The target is a bacterial metal-dependent hydrolase, and the binder is a 116-residue nanobody.

Target sequence: MSQGHIRWLGHSFVEFTTGEGHVVLFDPWTKEDGNPGASVTLEDITRADLVLVSHDHFDHTASAVAICEKTGAMLGGAVQTMAKIGESGFDKEKIGNFGMGFLIGGGLDLDWVTVRATPAFHASDSSVAIGLIVKAPDGTTIYFGGDTGIFGDMALWARLYPLDIAILPIGGIFTMDAYQASEAVKLLQPKAVMPVHYGSFPIIAKTAEEFTKLCGEKTPGVQVIAPAVGERVELA

Starting nanobody: QLQLVESGGGLVQAGGSLRLSCTASGSSDYMGWFRQGPGKEREFVAYISVSTGSTYYADSVKGRFTISRDNAKNTLYLQMNSLKSEDTAVYYCAAFYIGSSSPPVWGKGTRVTVSS

Modelled complex:
């Protein structure tokens, strides 16, 4: 039985398709909305069931509303970010938890997925930044860190939510760099790690090469998955 | 609201050169060029950081295109050399704000046609 698959769609835009075929999008930012690393346009996105945003910076939210309107997907994220999106005209009935969203420690429970918000140490204009733990019914568990610095409570995720994959920013300057992110892998103890938030802007890391090298030295038992943009990666 | 006005588009023979300009009415953190070819989606061409001057290019244009900026005139340039028919597109100027929920600002575009 397949546990589904993941695609890195550029920058922090990630697609998780569950073993049962449900689609979760994280921090969507498409080609036509300005993502220089993107592989997809809005036209290419024919299905999504849930869109999650880690914080309200443009490079993490830009395509969320359009995708939800096209696909009928539910939107989830921090309460005040959801309130701001609803005030701009987006249908609040499409926002999880009856239009309210969630905050750190809380989440969203659907028939086919659970979401829990973690801290993220990053700026956000309308609310706090969050990380996201997503668990499919077959037990597949994903940590999407969002934009964050390293922090010690990452070790709690290893104890509370054994991770199949951790999705971590490695770009530096505004987030963890490769040095910090490879140390975060030690705290998180995932089966696999996928680097994101690199190769998209001039000032951040260009490749995942240093991150992959450091993980090989620090956590050789953790699979590093650094796919091409748009490449399908099977989770089973 | 920030306004971006592109100019400099036109018809040029393959192998030729063209320089695009984009005048901005205000400040941003990054500026860039995107293009949309016939029947294609809009795609990234080049960025420049307003504060540092650091640049980044799509692989398809590296070595042929140069992005630059005149800080005093608040004007972004794209020098396009060794043009190919594949470079035919509407070229858009864009301005971006780092660490902000503010959406990017797009210009209306300037058309470049490369004839064989």
């Amino acid at each position: 039985m397949s546990q589904g698959h993941i695609r890195w769609l550029g920058h922090s835009f990630v697609e998780f398709t569950t073993g049962e075929g449900h689609v979760v999008l994280f921090d969507p930012w498409t080609k036509e909305d300005g993502n220089p690393g993107a592989s997809v346009t809005l036209e290419d996105i024919t299905r999504a069931d849930l869109v999650l945003v880690s914080h309200d910076h443009f490079d993490h939210t830009a395509s969320a509303v359009a995708i939800c309107e096209k696909t009928g997907a539910m939107l989830g994220g921090a309460v005040q970010t959801m309130a701001k999106i609803g005030e701009s005209g987006f249908d609040k009935e499409k926002i999880g938890n009856f239009g309210m969203g969630f905050l750190i420690g809380g989440g969203l429970d659907l028939d086919w997925v659970t979401v829990r918000a973690t801290p993220a140490f990053h700026a956000s204009d309308s609310s706090v930044a969050i990380g996201l733990i997503v668990k499919a019914p077959d037990g597949t568990t994903i940590y999407f860190g969002g934009d964050t610095g390293i922090f010690g409570d990452m070790a709690l995720w290893a104890r509370l939510y054994p991770l199949d994959i951790a999705i971590l920013p490695i770009g530096g300057i505004f987030t963890m760099d490769a040095y910090q992110a490879s140390e975060a892998v030690k705290l998180l103890q995932p089966k696999a790690v996928m680097p994101v938030h690199y190769g998209s802007f001039p000032i951040i890391a260009k490749t995942a090469e240093e991150f992959t090298k450091l993980c090989g030295e620090k956590t050789p038992g953790v699979q590093v998955i650094a796919p091409a943009v748009g490449e399908r990666v099977e989770l089973a | 609201q920030l306004q971006l006005v592109e100019s400099g588009g036109g018809l040029v023979q393959a192998g030729g050169s063209l320089r695009l300009s984009c005048t901005a009415s205000g400040s941003s953190d990054y500026m860039g060029w995107f293009r949309q070819g016939p029947g294609k989606e809009r795609e990234f061409v080049a960025y420049i950081s307003v504060s540092t001057g650091s640049t980044y290019y799509a692989d398809s244009v590296k070595g042929r295109f140069t992005i630059s900026r005149d800080n005093a005139k608040n004007t972004l340039y794209l020098q396009m050399n060794s043009l190919k028919s594949e470079d035919t597109a509407v070229y858009y100027c864009a301005a971006f704000y780092i660490g902000s929920s503010s959406p990017p600002v797009w210009g209306k575009g300037t058309r470049v046609t490369v004839s064989s």

The site is mostly loops. On the target, F174, F201, P202 and I203 offer a hydrophobic surface, while H57 and F58 lie near the charged D56, K84 and D125. The nanobody reaches into this region with its CDR3 loop, around positions 96 to 104, and rests its framework against target E32, G34 and P36. Numbering runs sequentially along each chain, with no antibody scheme.

All structures and binding outcomes here are computed by a model rather than measured. Each variant carries swaps in the nanobody and is compared with the parent, the best design so far.

Does Y47A/G99P make the nanobody less effective at binding? Yes, it is predicted to be far less effective. In the parent, framework residue Y47 lies against target P36 and F201 and hydrogen-bonds to the backbone of G34, while the backbone of binder G99 bonds to target H57. The variant has no reliable pose to inspect. Alanine removes the ring and hydroxyl, and proline restricts the backbone and lacks an amide hydrogen, so either swap could be responsible.

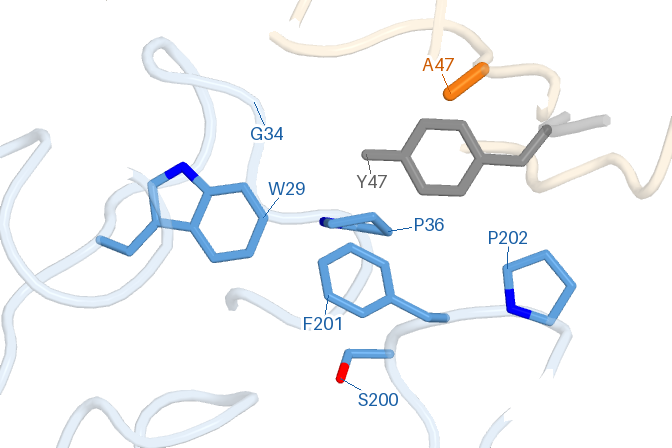
Y47A near target G34, P36 and F201, with the old side chain gray, the new one orange and target residues blue. Dashes in these pictures mark polar contacts in a single prediction; only those that persist from model to model count as bonds in the text.

Does G99Y/S101R leave the target more firmly bound? No, much less firmly in the model, which settles on no clear pose. The parent's S101 sits against target D56 and hydrogen-bonds to K84 and D125. Arginine might seem a match for the aspartates, but it is far longer than serine and brings positive charge near a lysine. Tyrosine at 99 may add crowding.

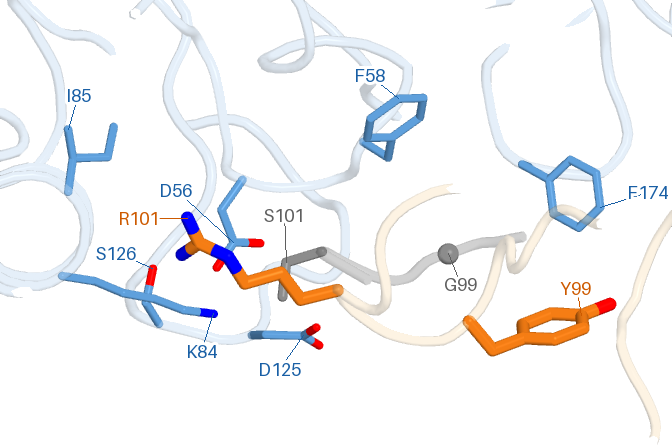
G99Y/S101R laid onto the parent's pose, near target D56, K84, D125 and F174.

Is it true that Y56R/S100Y binds more poorly than the parent? Yes, predicted binding is far poorer. Binder Y56, at the edge of CDR2, normally meets target P202 and bonds to the backbone of G199, while binder S100 pairs backbone to backbone with target F58. A bulky side chain could disturb that pairing, though without a trustworthy pose this remains a guess.

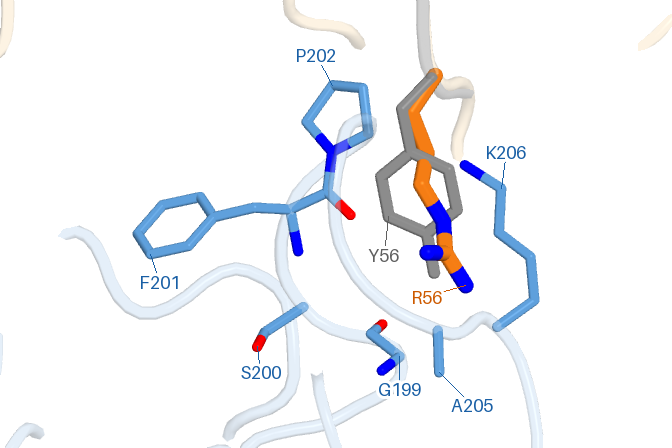
Y56R laid onto the parent's pose, beside target G199, S200 and P202.

What happens to affinity with S54D/S102D? Predicted affinity holds about steady, and the parent stays. Aspartate at CDR2 position 54 makes more contact with target P202, position 102 still only grazes target F58, and binder W106 loses contact with target G34. Both swapped positions seem peripheral enough to accept a negative charge.

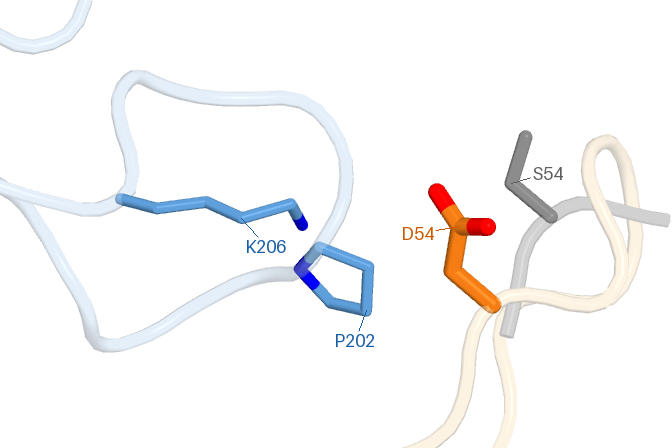
S54D beside target P202 and K206.

Does S101D/P104F render the binder less effective? Yes, far less effective by prediction, with no dependable pose. Aspartate at 101 would put a negative charge beside target D56 and D125, where serine offers a neutral hydroxyl. The other swap removes a proline that rests on target F58 and may help shape CDR3.

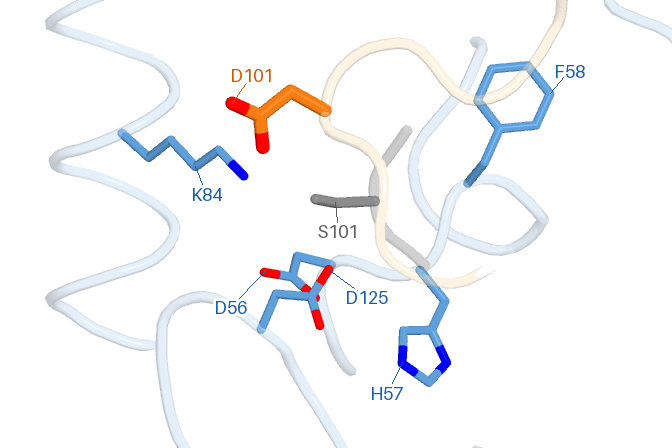
S101D laid onto the parent's pose, among target D56, K84 and D125.

Is the target held more firmly with G99Y/S100H? No, the predicted hold is weaker, and the placement of the nanobody becomes uncertain. The parent uses the backbone of these two small residues to bond with target H57 and F58. Two adjacent rings may make that close approach difficult.

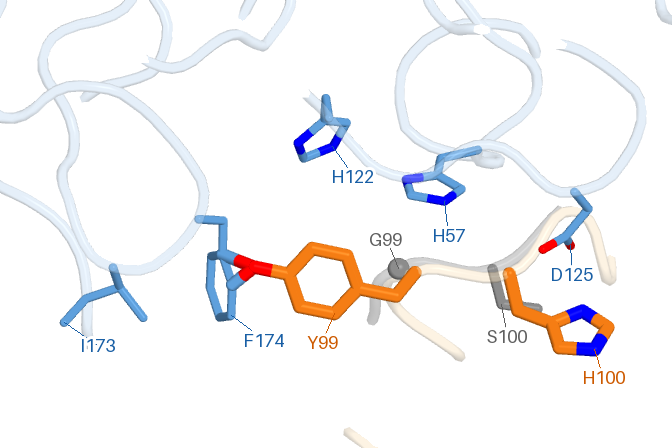
G99Y/S100H with target H57, H122, D125 and F174.

Does T55L/G99T bind more poorly than the parent? No, computed binding is comparable, and neither swap is kept. T99 preserves the backbone bond to target H57 and adds contact with F174, so this position can accept more than glycine. L55, like the threonine before it, only brushes target P202. Binder Y30 and S54 also gain contact with target F201 and P202, respectively, without a clear benefit.

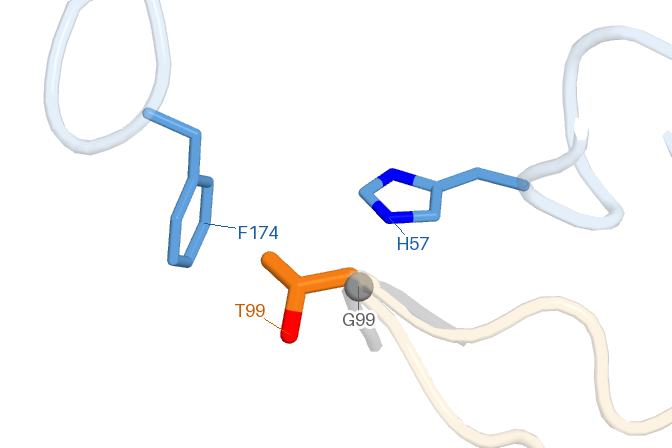
G99T beside target H57 and F174.

How does affinity respond to Y56T/G99L? Predicted affinity rises, and this variant becomes the parent. L99 keeps the backbone bond to target H57 and lays its side chain against H57 and F174, a natural setting for leucine. T56 gives up tyrosine's bond to target G199 and only skims F201, P202 and K206. The added hydrophobic contact is a plausible explanation, but the smaller residue at 56 may matter too.

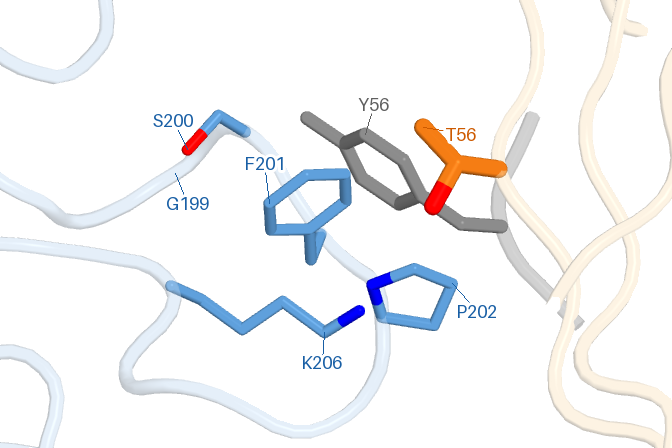
Y56T near target G199, F201, P202 and K206.

Does S101F/S102N make the nanobody a less effective binder? Yes, the model finds it less effective. F101 touches target D56, K84 and I85, but serine's hydrogen bonds to K84 and D125 are gone. Position 102 remains at the fringe of target F58. The likely lesson is that nonpolar bulk is a poor substitute for hydrogen bonds among these charged residues.

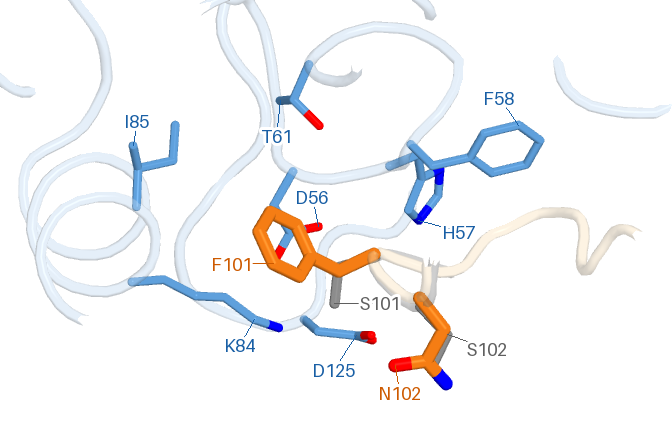
S101F/S102N with target D56, F58, K84, I85 and D125.

Does I98L/S101K give a firmer grip on the target? No, the predicted grip is much weaker, and no convincing pose emerges. The parent's I98 leans on target F174, and leucine keeps its hydrophobic character while changing its shape. Lysine at 101 is the more drastic swap and the likelier culprit, since every variant so far that replaces this serine has lost ground.

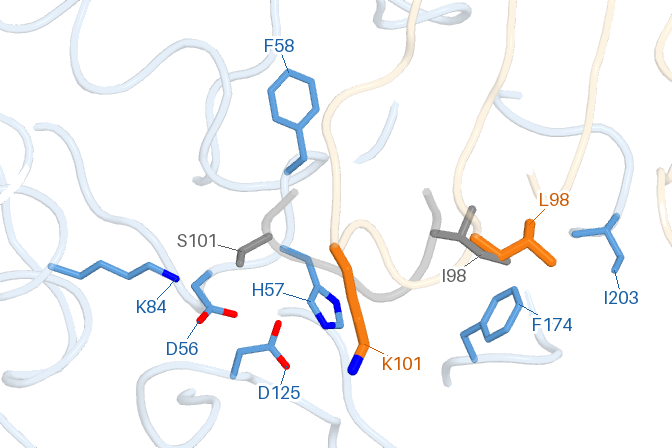
I98L/S101K with target D56, K84, D125 and F174.

Is Y30V/P103M a poorer binder than the parent? No, the two are comparable in the model, so the parent stays. Valine at CDR1 position 30 hardly reaches target F201 and P202, which tyrosine contacts well. M103 trades target F58 for A62, and binder S54 gains a bond to the backbone of target P202. The gains and losses may cancel.

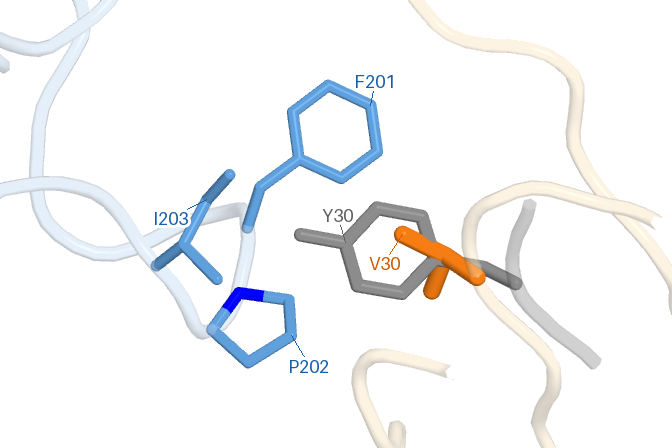
Y30V near target F201, P202 and I203.

What does Y30L/S102K do to affinity? Computed affinity rises, and both swaps are carried forward. L30 retains contact with target F201 and P202, nonpolar partners that suit leucine, while K102 makes no more than serine's glancing contact with target F58. Elsewhere, binder E43 meets target K31, and binder Y47 loses target F201. These contacts do not clearly explain the gain.

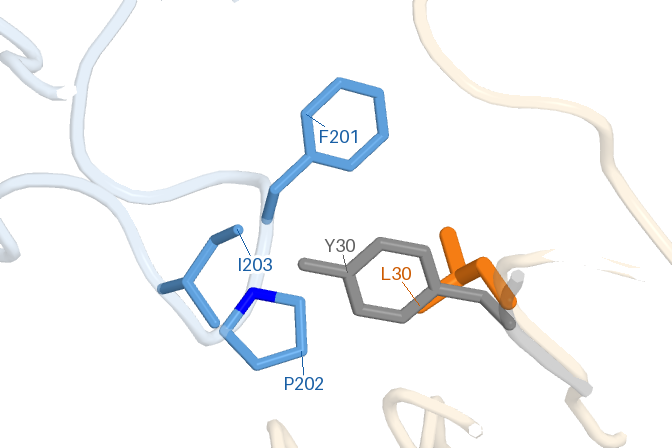
Y30L beside target F201, P202 and I203.

Does L30F/L99G leave the binder less effective? No, it is predicted to be about equally effective, and the parent is unchanged. F30 extends its contacts to target I203. G99 keeps the backbone bond to target H57 but loses leucine's contacts with H57 and F174. One swap may offset the other, or leucine at 99 may contribute less than its contacts suggest.

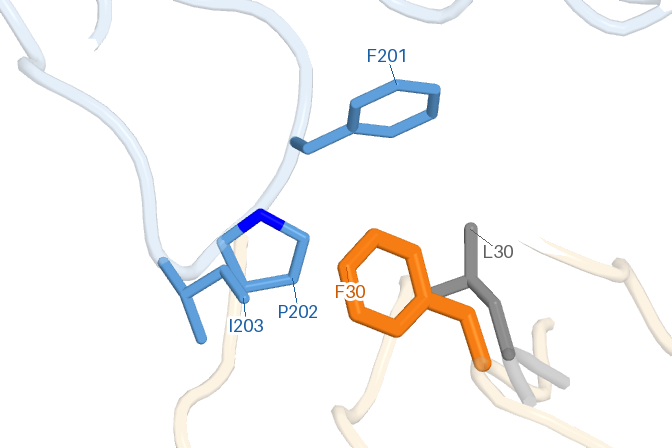
L30F beside target F201, P202 and I203.

Is the target bound more firmly after T56Y/K102S? No, less firmly, according to the model. Both swaps restore starting residues. Y56 regains its bond to the backbone of target G199 and lies against S200 and P202, while position 102 still just skims target F58. Elsewhere, binder R42, E43 and F96 lose packing against target E32, K31 and G34, respectively. A richer local contact may come at the expense of fit elsewhere, though losing the lysine could also matter.

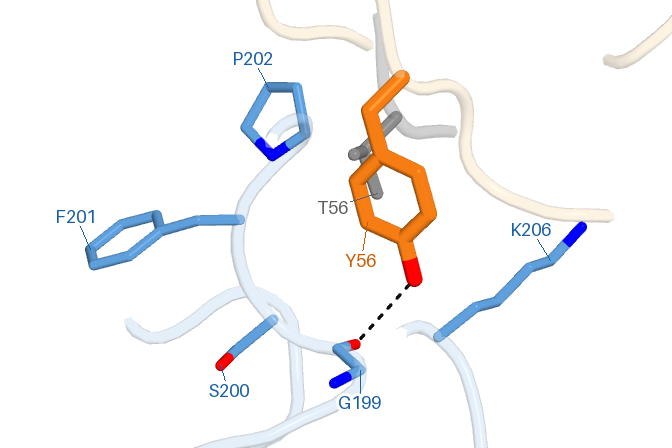
T56Y near target G199, S200 and P202.

Is it true that S100H/P104I weakens binding? Yes, predicted binding is far weaker, with no well-defined pose. Both parent residues engage target F58, S100 through its backbone and P104 through packing. A larger residue at 100 or the loss of proline's rigidity could disrupt the loop shape that brings them there.

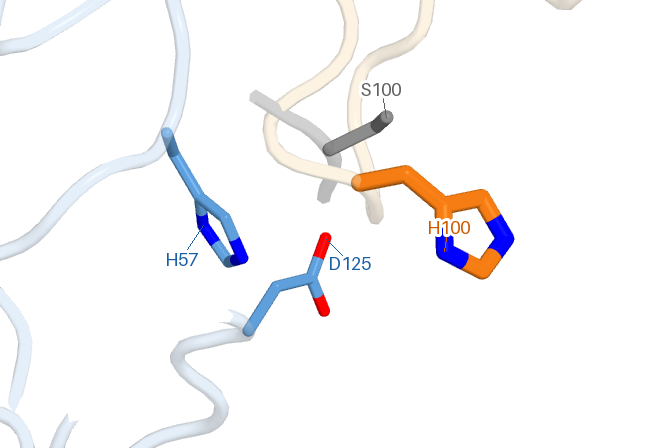
S100H with target H57 and D125.

What happens to affinity when F96S/I98F is introduced? Predicted affinity rises sharply, making this the new parent. Where I98 reaches only target F174, F98 spans F174, F201 and I203, a hydrophobic cluster well suited to an aromatic ring. S96 gives up contacts with target G34 and F58 and finds no lasting partner. Binder Y47 and P103 gain contact with target F201 and F58, respectively, although Y47 loses its bond to target G34 and S101 its packing against target D125. The new ring is the most visible explanation, but shrinking position 96 may also help the loop settle.

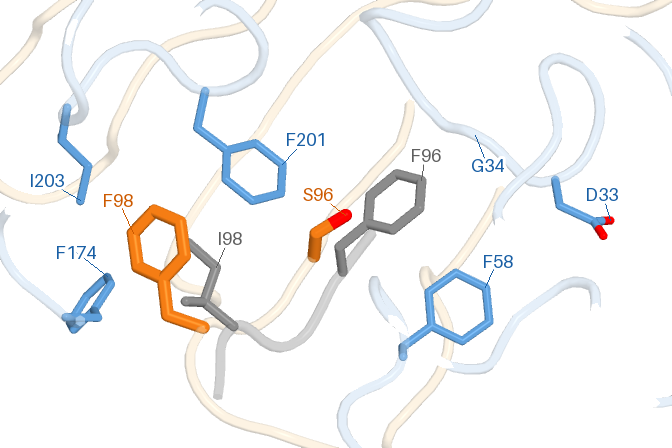
F96S/I98F with target G34, F58, F174, F201 and I203.

Does Y47M/T56R make the binder less effective? No, it is about equally effective in the model, and the parent stays. M47 keeps contact with target P36 and P202 but loses F201. R56 exchanges threonine's bond to target K206 for bonds to the backbone of G199 and S200, and binder T55 also loses its bond to K206. This looks like an even trade.

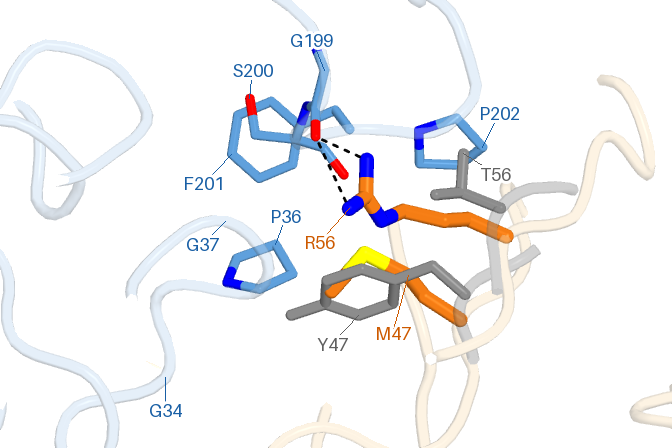
Y47M/T56R near target P36, G199, S200 and P202.

The best design overall is Y30L/Y56T/F96S/I98F/G99L/S102K. It is predicted to bind far better than the starting nanobody, with a confidently modelled interface.

Final sequence: QLQLVESGGGLVQAGGSLRLSCTASGSSDLMGWFRQGPGKEREFVAYISVSTGSTTYADSVKGRFTISRDNAKNTLYLQMNSLKSEDTAVYYCAASYFLSSKPPVWGKGTRVTVSS

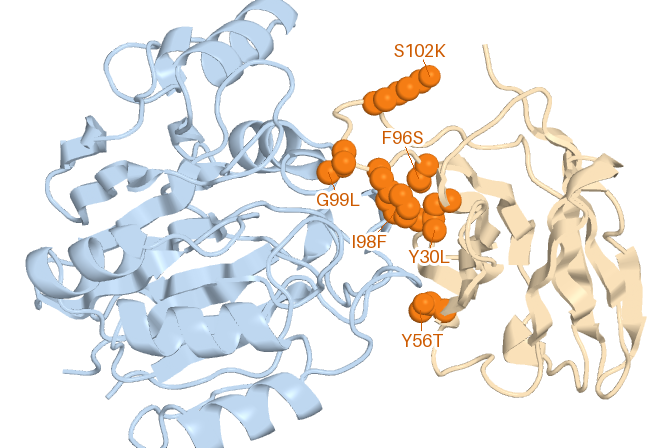
The final complex, with the target pale blue, the binder pale orange and side chains that differ from the start as orange spheres.

So what does this target want? The predictions favor hydrophobic side chains against its F174, F201, P202 and I203 surface: phenylalanine at binder position 98, accompanied by a small serine at 96, and leucines at 30 and 99. They also favor threonine at 56 and lysine at 102 over the starting pair. Because swaps always come in pairs, these preferences belong to combinations. Around this core, binder F34, R42, F44 and Y47 meet the target's E32, G34 and P36 stretch, and binder E43 forms a salt bridge with target K31.

In the middle of CDR3, the predictions favor keeping the backbone bonds from binder 99 and 100 to target H57 and F58, a small residue at 100, serine at 101 to bond with target K84 and D125, and proline at 104 against target F58. They argue against rings at 100, bulk or charge at 101, proline or tyrosine at 99, and alanine at 47, at least in the pairings tried. Binder positions 54, 55 and 103 appear more forgiving.